# Reading a nanobody interface with a DUF222 protein

The target is a DUF222 domain-containing protein from Streptomyces: MNTTTRALNQAEILVLIDAVLGWDLNGPGLPEPEIALGMVEDLTAYGRIAAGTLCTLCLSIPAHSAAGHGAQATLSEASRRLYLPPPHVTRRAVAHRAQNLARLCRALFRATAQVEEQARIARHTSQHVAQEGTPG

The starting nanobody, numbered sequentially rather than by an antibody scheme, is: QVQLQESGGGLVQPGGSLRLSCAASGSITSNNPVGWYRQTPGNQRELVATIGSEGSTSYADSLKGRFTISRENAENTVYLQMNSLKPEDTAIYYCKYALKRSPVSYESYWGQGTQVTVSS

Here is the predicted structure of the unmutated complex.
């Protein structure tokens, strides 16, 4: 029974990222364009979800923190790269897009990890200092 | 197994239009990536248009604006609307479904082809 395509989970996307980044754009082993386009779509869907999650997590940390600045830089890049028009229908162009999206997904993973750590620190500090009147 | 049935080819005058269909049945998902290719005698198959699993489309640069690929989600059917046809569009047109087996592995299935002839 066929169903609508679901977004890949984290383990699945990591497998895809590793495979995509292993391609040699000048080599003979690139997938056919429609197959690579499917991978571009998987990376894009995951990246959009990951960017949304990161944006929400940033609400729980100081915007001027190092993690906040890093997340904003990554989100700025994501807003451009996750909404580009479809690539040209050639093996190299679609594979190049997939690799760029794979790198973006890794950047989103790293930024998310940094924000999660900062949020943990900020929550702990807020609870320790005062219970009433604490912002947030 | 996947079966592909292409239709809509035929003889048409220059400037005319045709709509090709590619219906898929069997063990498929509803949102497979699909490509339309064409082939003239003595030449390699040329990619014309693609539609991805999320509906994004791409076209060969020389054909953009005259051809439109689309999909009927509920019917596993992909169309190629061909307008302003020229004699150089004469070819056998093939659809190709890419069935996803894993994030990194796809199986490809080809249709038998449908002839498009553009002639006075």
């Amino acid at each position: 029974m066929n169903t609508t395509t679901r977004a890949l989970n984290q383990a699945e996307i990591l497998v895809l990222i590793d495979a995509v980044l292993g391609w040699d754009l000048n080599g003979p082993g690139l997938p056919e364009p429609e197959i690579a386009l499917g991978m571009v779509e998987d990376l894009t869907a995951y990246g959009r979800i990951a960017a949304g999650t990161l944006c929400t997590l940033c609400l729980s940390i100081p915007a001027h923190s190092a993690a906040g600045h890093g997340a904003q830089a990554t989100l700025s890049e994501a807003s451009r790269r996750l909404y580009l028009p479809p690539p040209h229908v050639t093996r190299r162009a679609v594979a190049h897009r997939a690799q760029n999206l794979a790198r973006l997904c890794r950047a989103l993973f790293r930024a998310t990890a940094q924000v999660e750590e900062q949020a943990r620190i900020a929550r702990h500090t807020s609870q320790h200092v005062a219970q009433e009147g604490t912002p947030g | 197994q996947v079966q592909l049935q292409e239709s809509g080819g035929g003889l048409v005058q220059p400037g005319g239009s045709l709509r090709l269909s590619c219906a898929a049945s069997g063990s498929i998902t509803s949102n497979n990536p699909v490509g339309w290719y064409r082939q003239t005698p003595g030449n390699q198959r040329e990619l014309v248009a693609t539609i991805g699993s999320e509906g994004s489309t791409s076209y060969a640069d020389s054909l953009k604006g005259r051809f439109t690929i689309s999909r009927e989600n509920a019917e596993n059917t992909v169309y190629l609307q061909m307008n302003s046809l020229k004699p150089e569009d004469t070819a056998i047109y093939y659809c190709k479904y890419a069935l996803k087996r894993s994030p990194v592995s796809y199986e490809s299935y080809w249709g038998q082809g449908t002839q498009v002839t553009v002639s006075s």

All structures and changes in binding described here are computer predictions, with nothing measured in the lab.

## CDR2 and CDR3 along the target's acidic stretch

The first variant combines S53L and K96T. In the starting binder, Ser53 hydrogen-bonds to target Glu41, and Lys96 forms salt bridges with target Glu32 and Glu34. Predicted binding is greatly diminished by the pair. The variant cannot be placed reliably on the target. A likely reason is that both changes take a partner away from a carboxylate, though their effects cannot be separated. The starting design remains the current lead.

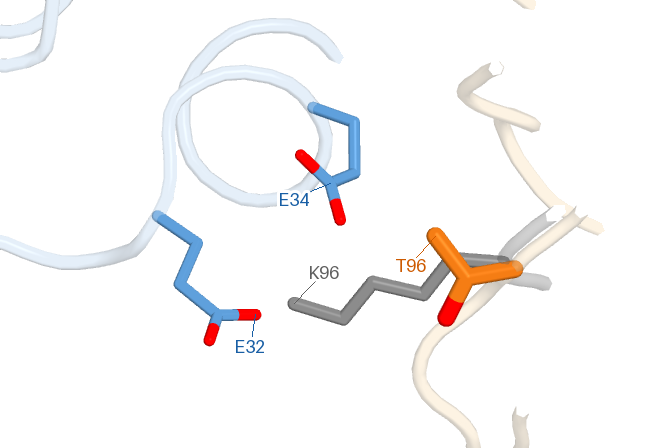
K96T laid onto the earlier pose near target Glu32 and Glu34, with the old side chain gray, the new one orange and target residues blue. Here and below, any dashes link polar atoms that lie close in one sampled model; a bond that most other predictions lack is treated as absent in the text.

Next come G52S and Y106F. Binder Gly52 just grazes target Leu37 and Glu41, while binder Tyr106 rests on target Ile35 and Met39. The pair is worth a look, because it severely impairs predicted binding. No dependable binding mode emerges, and neither change is kept. Even modest substitutions can matter: position 52 may have no room for a side chain, or the tyrosine hydroxyl may be useful at this polar surface.

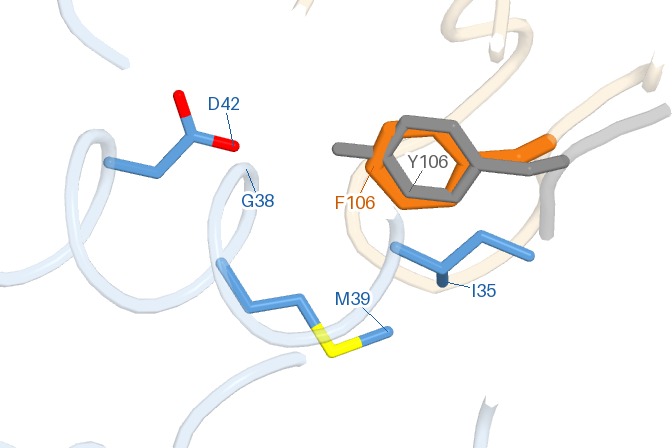
Y106F beside target Ile35, Gly38, Met39 and Asp42.

V34L and K96L alter two binder residues near target Glu34: Val34 brushes it, and Lys96 pairs with its charge and that of target Glu32. The modelled interaction suffers badly, and the current lead stands. The new contacts are too uncertain to read. Leucine, like threonine before it, cannot replace the lysine's positive charge, which is a plausible common cause.

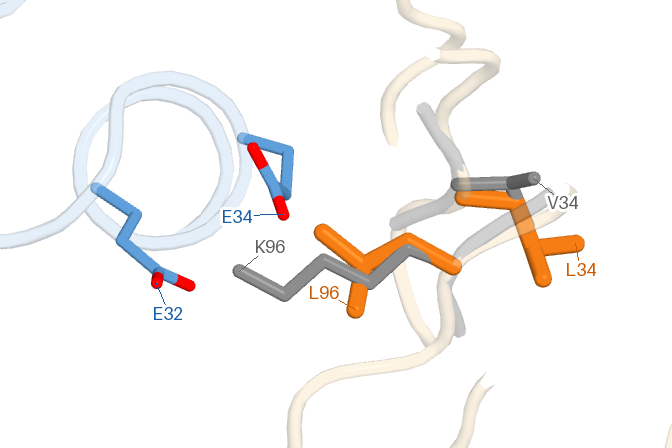
K96L and V34L laid onto the earlier pose, with target Glu32 and Glu34.

A98G and Y106L both lie in CDR3. Binder Ala98 and Tyr106 lean on target Ile35, and the tyrosine also reaches target Met39. The result is a large predicted loss of affinity, so both changes are dropped. There is no trustworthy structure to inspect, but shrinking both side chains probably leaves this hydrophobic patch poorly covered, and glycine may also loosen the loop.

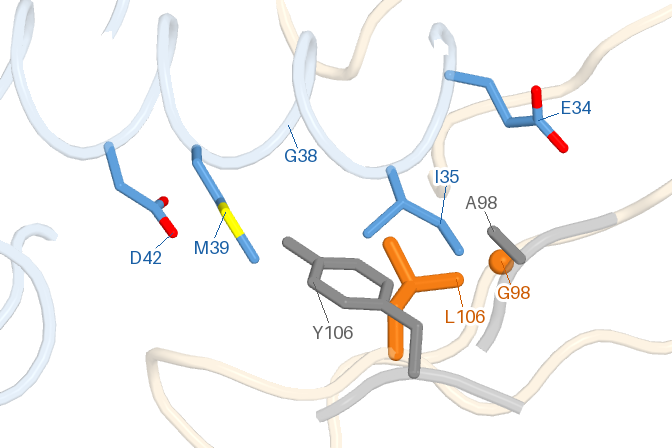
Y106L and A98G near target Glu34, Ile35 and Met39.

## CDR1 and the CDR3 loop

P33V and V34N change neighbors in CDR1. Binder Pro33 lies against target Glu34, which binder Val34 only skims. If these changes were made, binding would be expected to improve, and this variant becomes the current lead. In the binder, Val33 keeps the proline's contact, Asn34 has no lasting contact with the target, and Ser30 now meets target Thr3. The benefit may be indirect, with CDR1 settling closer to the target's N-terminal segment.

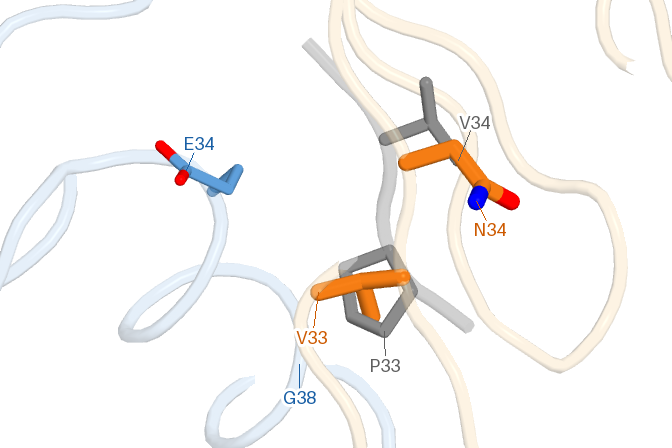
P33V and V34N with target Glu34 and Gly38.

Here S53P, K100R and Y106W are examined. Binder Ser53 hydrogen-bonds to target Glu41, binder Lys100 forms a salt bridge with target Asp42, and binder Tyr106 covers target Ile35 and Met39. Predicted binding is diminished, and the current lead is retained.

The new Arg100 and Trp106 keep their predecessors' partners, with the arginine adding target Leu8. Binder Pro53 touches target Gly38 and Glu41 but loses the serine's hydrogen bonds. Binder Gly55 gains a backbone bond to that glutamate, while binder Ser30, Ser58 and Pro103 each lose a contact. Proline's inability to donate a hydrogen bond may contribute, as may displacement by the bulkier side chains.

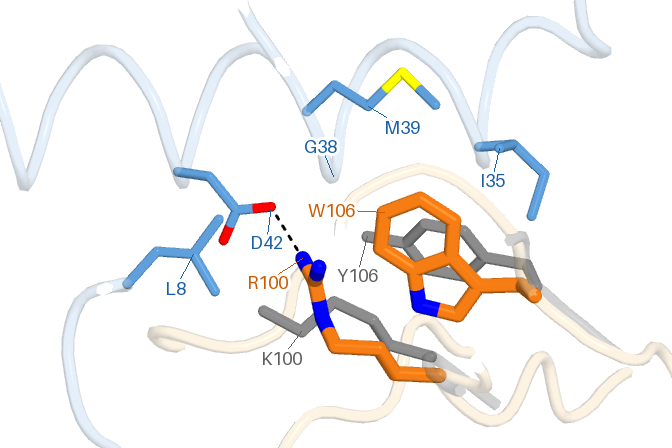
Y106W and K100R with target Leu8, Ile35, Met39 and Asp42.

P103K and V104M alter the tip of CDR3. Binder Pro103 sits on target Leu8 and Glu12, and binder Val104 fits against target Val15, Leu16 and Ala19. This pair deserves attention because it sharply impairs computed binding, and it is discarded. No convincing complex forms in the prediction. Two long, flexible side chains may fit this helix face less well than compact ones, and the loop may depend on proline's rigidity.

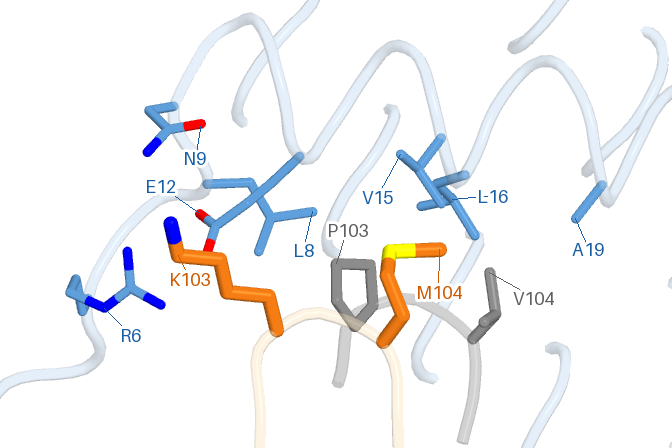
V104M and P103K laid onto the earlier pose, near target Leu8, Glu12, Val15, Leu16 and Ala19.

The next variant carries N31D and Y106R. Binder Asn31 lightly touches target Thr5 and Arg6, and binder Tyr106 lies over target Ile35 and Met39. The predicted interaction suffers, so the current lead stays. Binder Asp31 remains peripheral. Binder Arg106 keeps target Ile35, reaches Gly38 and gains a salt bridge to Asp42, but loses Met39, while binder Pro103 slips off target Leu8. An added salt bridge does not guarantee a gain, perhaps because binder Lys100 already pairs with that aspartate.

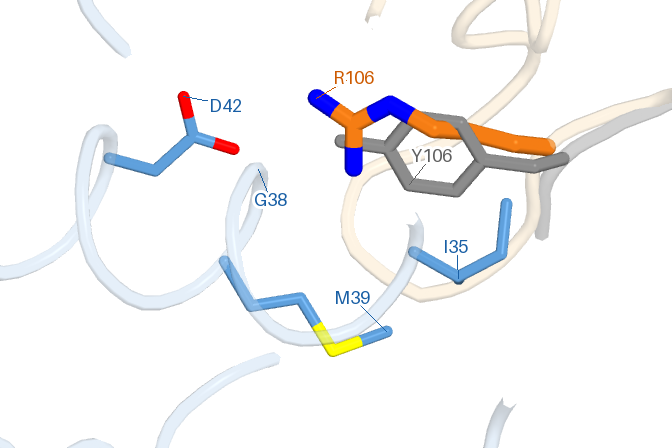
Y106R with target Ile35, Gly38, Met39 and Asp42.

## Around target Glu41 and Ile35

S53E and E54V shift a negative charge one place along CDR2. Binder Ser53 hydrogen-bonds to target Glu41, and binder Glu54 rests on target Thr5. Predicted affinity comes out about level, and the changes are not adopted. Both new residues make backbone hydrogen bonds to target Glu41, and binder Glu53 takes over the contact with target Thr5. Its charge, however, lies close to target Glu41 and Asp42, so repulsion may cancel any benefit from the valine.

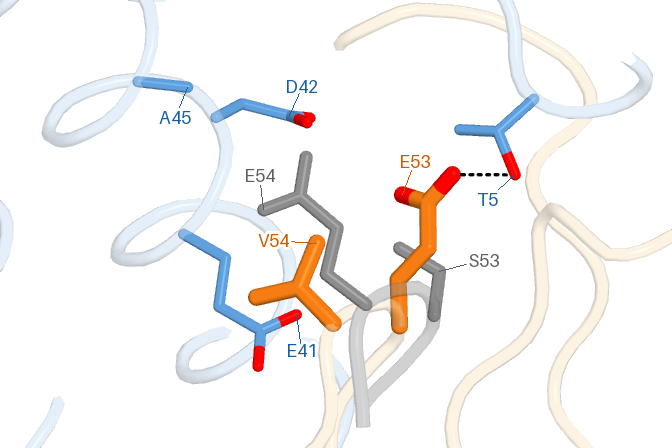
S53E and E54V with target Thr5, Glu41, Asp42 and Ala45.

K100F, Y106H and S108G come together in CDR3. Binder Lys100 pairs with target Asp42, binder Tyr106 contacts target Ile35 and Met39, and binder Ser108 scarcely reaches that isoleucine. With these changes, binding would be expected to be severely compromised, and none is kept. The variant has no well-defined position on the target. Losing the salt bridge and placing a smaller, more polar ring on the hydrophobic patch are both plausible causes.

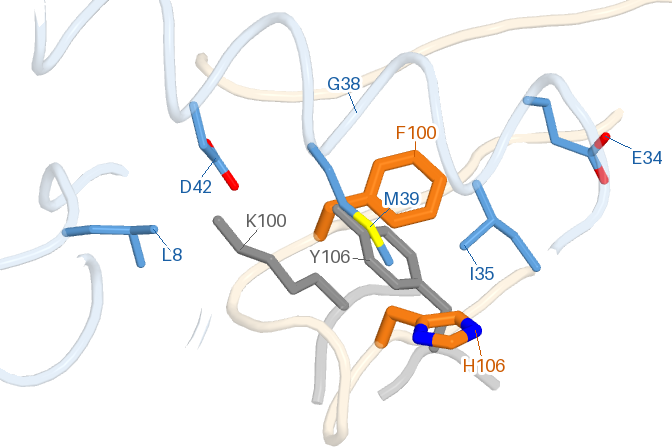
K100F and Y106H near target Leu8, Ile35, Met39 and Asp42.

Now consider Y59E with A98V. Binder Tyr59 makes glancing contact with target Val89, and binder Ala98 sits against target Ile35. Modelled binding is diminished, leaving the current lead in place. Both new residues touch the same partners as before, so the contacts do not explain the loss.

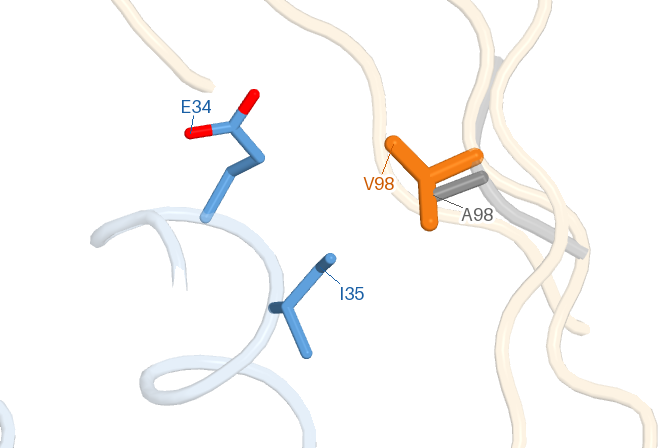
A98V beside target Glu34 and Ile35.

E54L and S56K return to CDR2, where binder Glu54 touches target Thr5 and binder Ser56 hydrogen-bonds to target Glu41. The pair is worth a look, because it improves predicted binding, and both changes enter the current lead.

Binder Leu54 lies against target Thr5, Arg6 and Glu41. Binder residues 54, 55 and 56 all make backbone hydrogen bonds to that glutamate, although binder Ser30, Ser53 and Ser58 each give up an interaction. The backbone bonds may outweigh those losses, and a more positive loop probably suits this acidic surface.

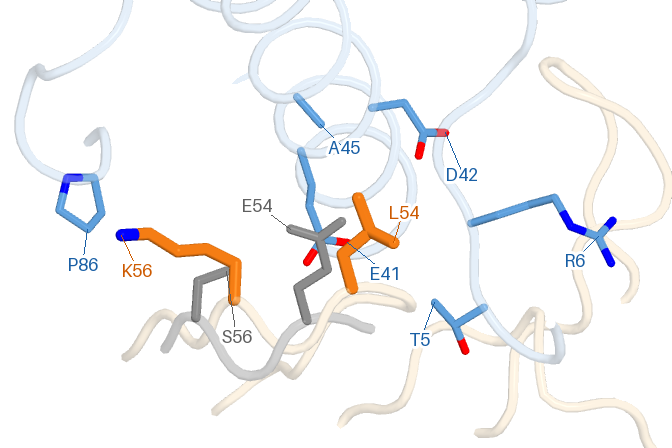
E54L and S56K with target Thr5, Arg6, Glu41 and Asp42.

## The CDR3 tip and the length of CDR2

P103V and S108F replace binder Pro103, which rests on target Leu8 and Glu12, and binder Ser108, at the edge of target Ile35. The computed interaction suffers greatly, and the variant is set aside. Its placement is too doubtful to assign contacts. Losing the proline may again disturb the loop, though the bulky phenylalanine could also be responsible.

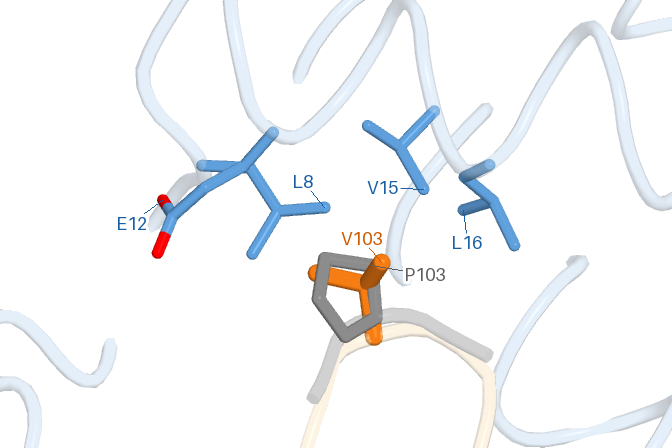
P103V with target Leu8, Glu12, Val15 and Leu16.

N31S, K56I and Y106V span all three CDRs. Binder Asn31 grazes target Thr4, binder Lys56 makes a backbone hydrogen bond to target Glu41, and binder Tyr106 covers target Ile35 and Met39. The variant shows a large predicted loss of affinity and is not carried forward.

In the binder, Ser31 has no consistent partner, and Ile56 still touches target Glu41, but positions 55 and 56 lose their backbone bonds to it. Binder Val106 misses target Met39, and binder Ala98 leaves target Ile35. New contacts from binder Thr50, Ser53 and Lys100 apparently cannot make up for weakening two regions at once.

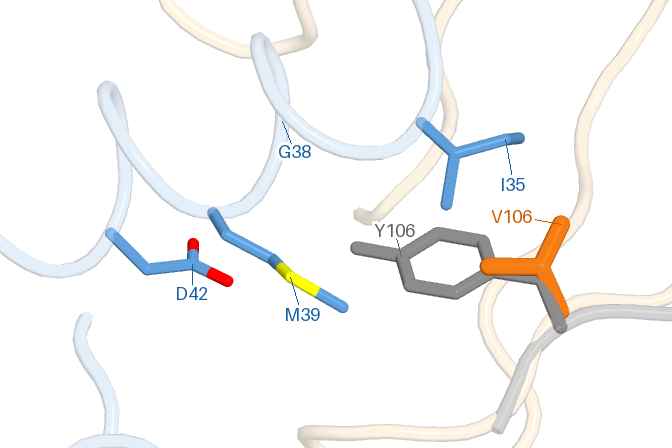
Y106V with target Ile35, Gly38, Met39 and Asp42.

Y59R and P103N change binder Tyr59, on the fringe of target Val89, and binder Pro103, against target Leu8 and Glu12. If they were made, binding is predicted to be heavily compromised, so the current lead holds. Binder Arg59 stays marginal, while binder Asn103 keeps target Leu8 and hydrogen-bonds to the backbone of target Glu12. Binder residues 54 to 56 lose their backbone bonds to target Glu41, although binder Ser53 regains a hydrogen bond there. The cost may therefore arise away from the changed residues.

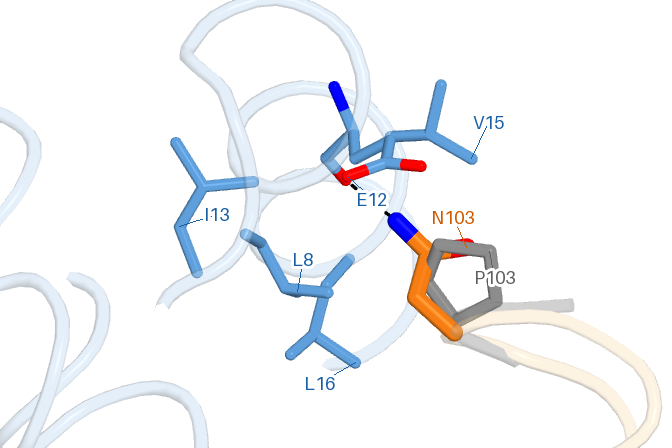
P103N near target Leu8, Glu12, Val15 and Leu16.

Here L54Y, K56S and S58L are examined. Binder Leu54 contacts target Thr5, Arg6 and Glu41, binder Lys56 also holds that glutamate, and binder Ser58 hardly reaches target Leu37, Pro86 and Val89. Predicted binding is enhanced, and the variant becomes the current lead.

Binder Tyr54 contacts target Thr5, Glu41 and Ala45 and keeps its backbone bond. The restored binder Ser56 bonds to target Glu41 through both backbone and side chain, and binder Leu58 nestles among target Leu37, Pro86, Pro87 and Val89. Binder Asn31 also engages target Thr5 and Arg6, while CDR3 loses some packing on target Ile35 and Met39. Filling a hydrophobic patch while adding a bond to the glutamate probably helps, but no single change can take the credit.

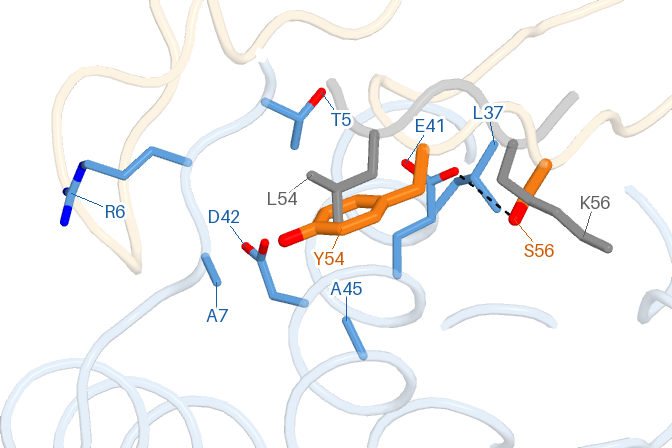
L54Y and K56S with target Thr5, Arg6, Leu37, Glu41 and Ala45.

G52E, G55N and K100M replace two glycines and a lysine. Binder Gly52 skims target Leu37 and Glu41, binder Gly55 makes a backbone bond to that glutamate, and binder Lys100 pairs with target Asp42. The combination is instructive because it greatly impairs predicted binding, and it is rejected. No reliable arrangement of the complex emerges. Adding an acid and removing a base probably disfavors this acidic surface, and the CDR2 turn may need its glycines.

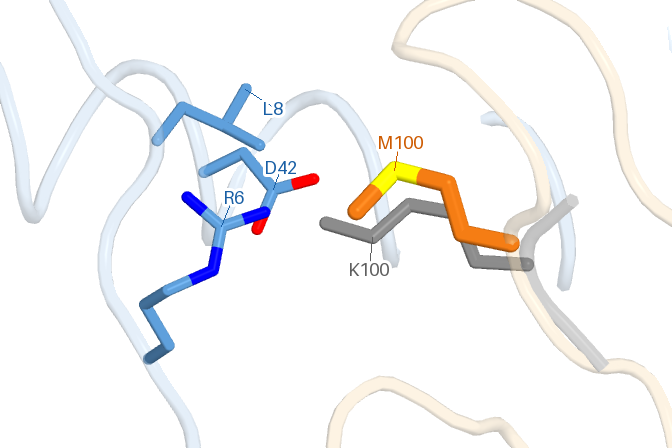
K100M with target Arg6, Leu8 and Asp42.

## The interface as a whole

The best design carries P33V, V34N, E54Y and S58L relative to the start. It is predicted to bind far better than the starting nanobody, and its interface is modelled with confidence.

Its sequence is: QVQLQESGGGLVQPGGSLRLSCAASGSITSNNVNGWYRQTPGNQRELVATIGSYGSTLYADSLKGRFTISRENAENTVYLQMNSLKPEDTAIYYCKYALKRSPVSYESYWGQGTQVTVSS

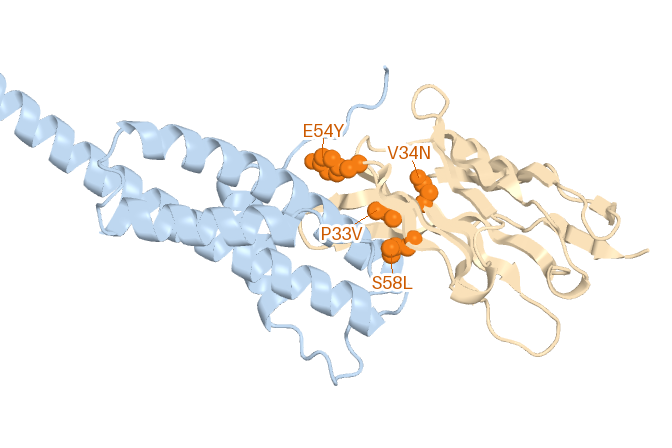
The final complex, with the target pale blue, the binder pale orange and the side chains that differ from the start as orange spheres.

The predictions favor a binder that supplies partners for the target's acids. Binder Lys96 and framework Tyr37 engage target Glu34, binder Lys100 pairs with target Asp42, and the CDR2 backbone from 53 to 56 holds target Glu41, helped by the hydroxyl of binder Ser56. Framework Asp61 adds a hydrogen bond to target His88.

Around these polar contacts, the favored binder has a large uncharged residue at 54, leucine at 58 against target Leu37 and the 86–89 loop, and framework Leu47 against target Pro33 and Val89. Its CDR1 carries Val33 and Asn34 together. Its CDR3 keeps compact Pro103 and Val104 on the target helix from Glu12 to Ala19, and Tyr106 over target Ile35.

The predictions argue against removing the lysine at 96 or 100, adding a side chain at Gly52, or replacing the binder's Ala98, Pro103 or Tyr106. Every variant that does so fares worse, although each also carries another change, so the cost at any one position remains an inference.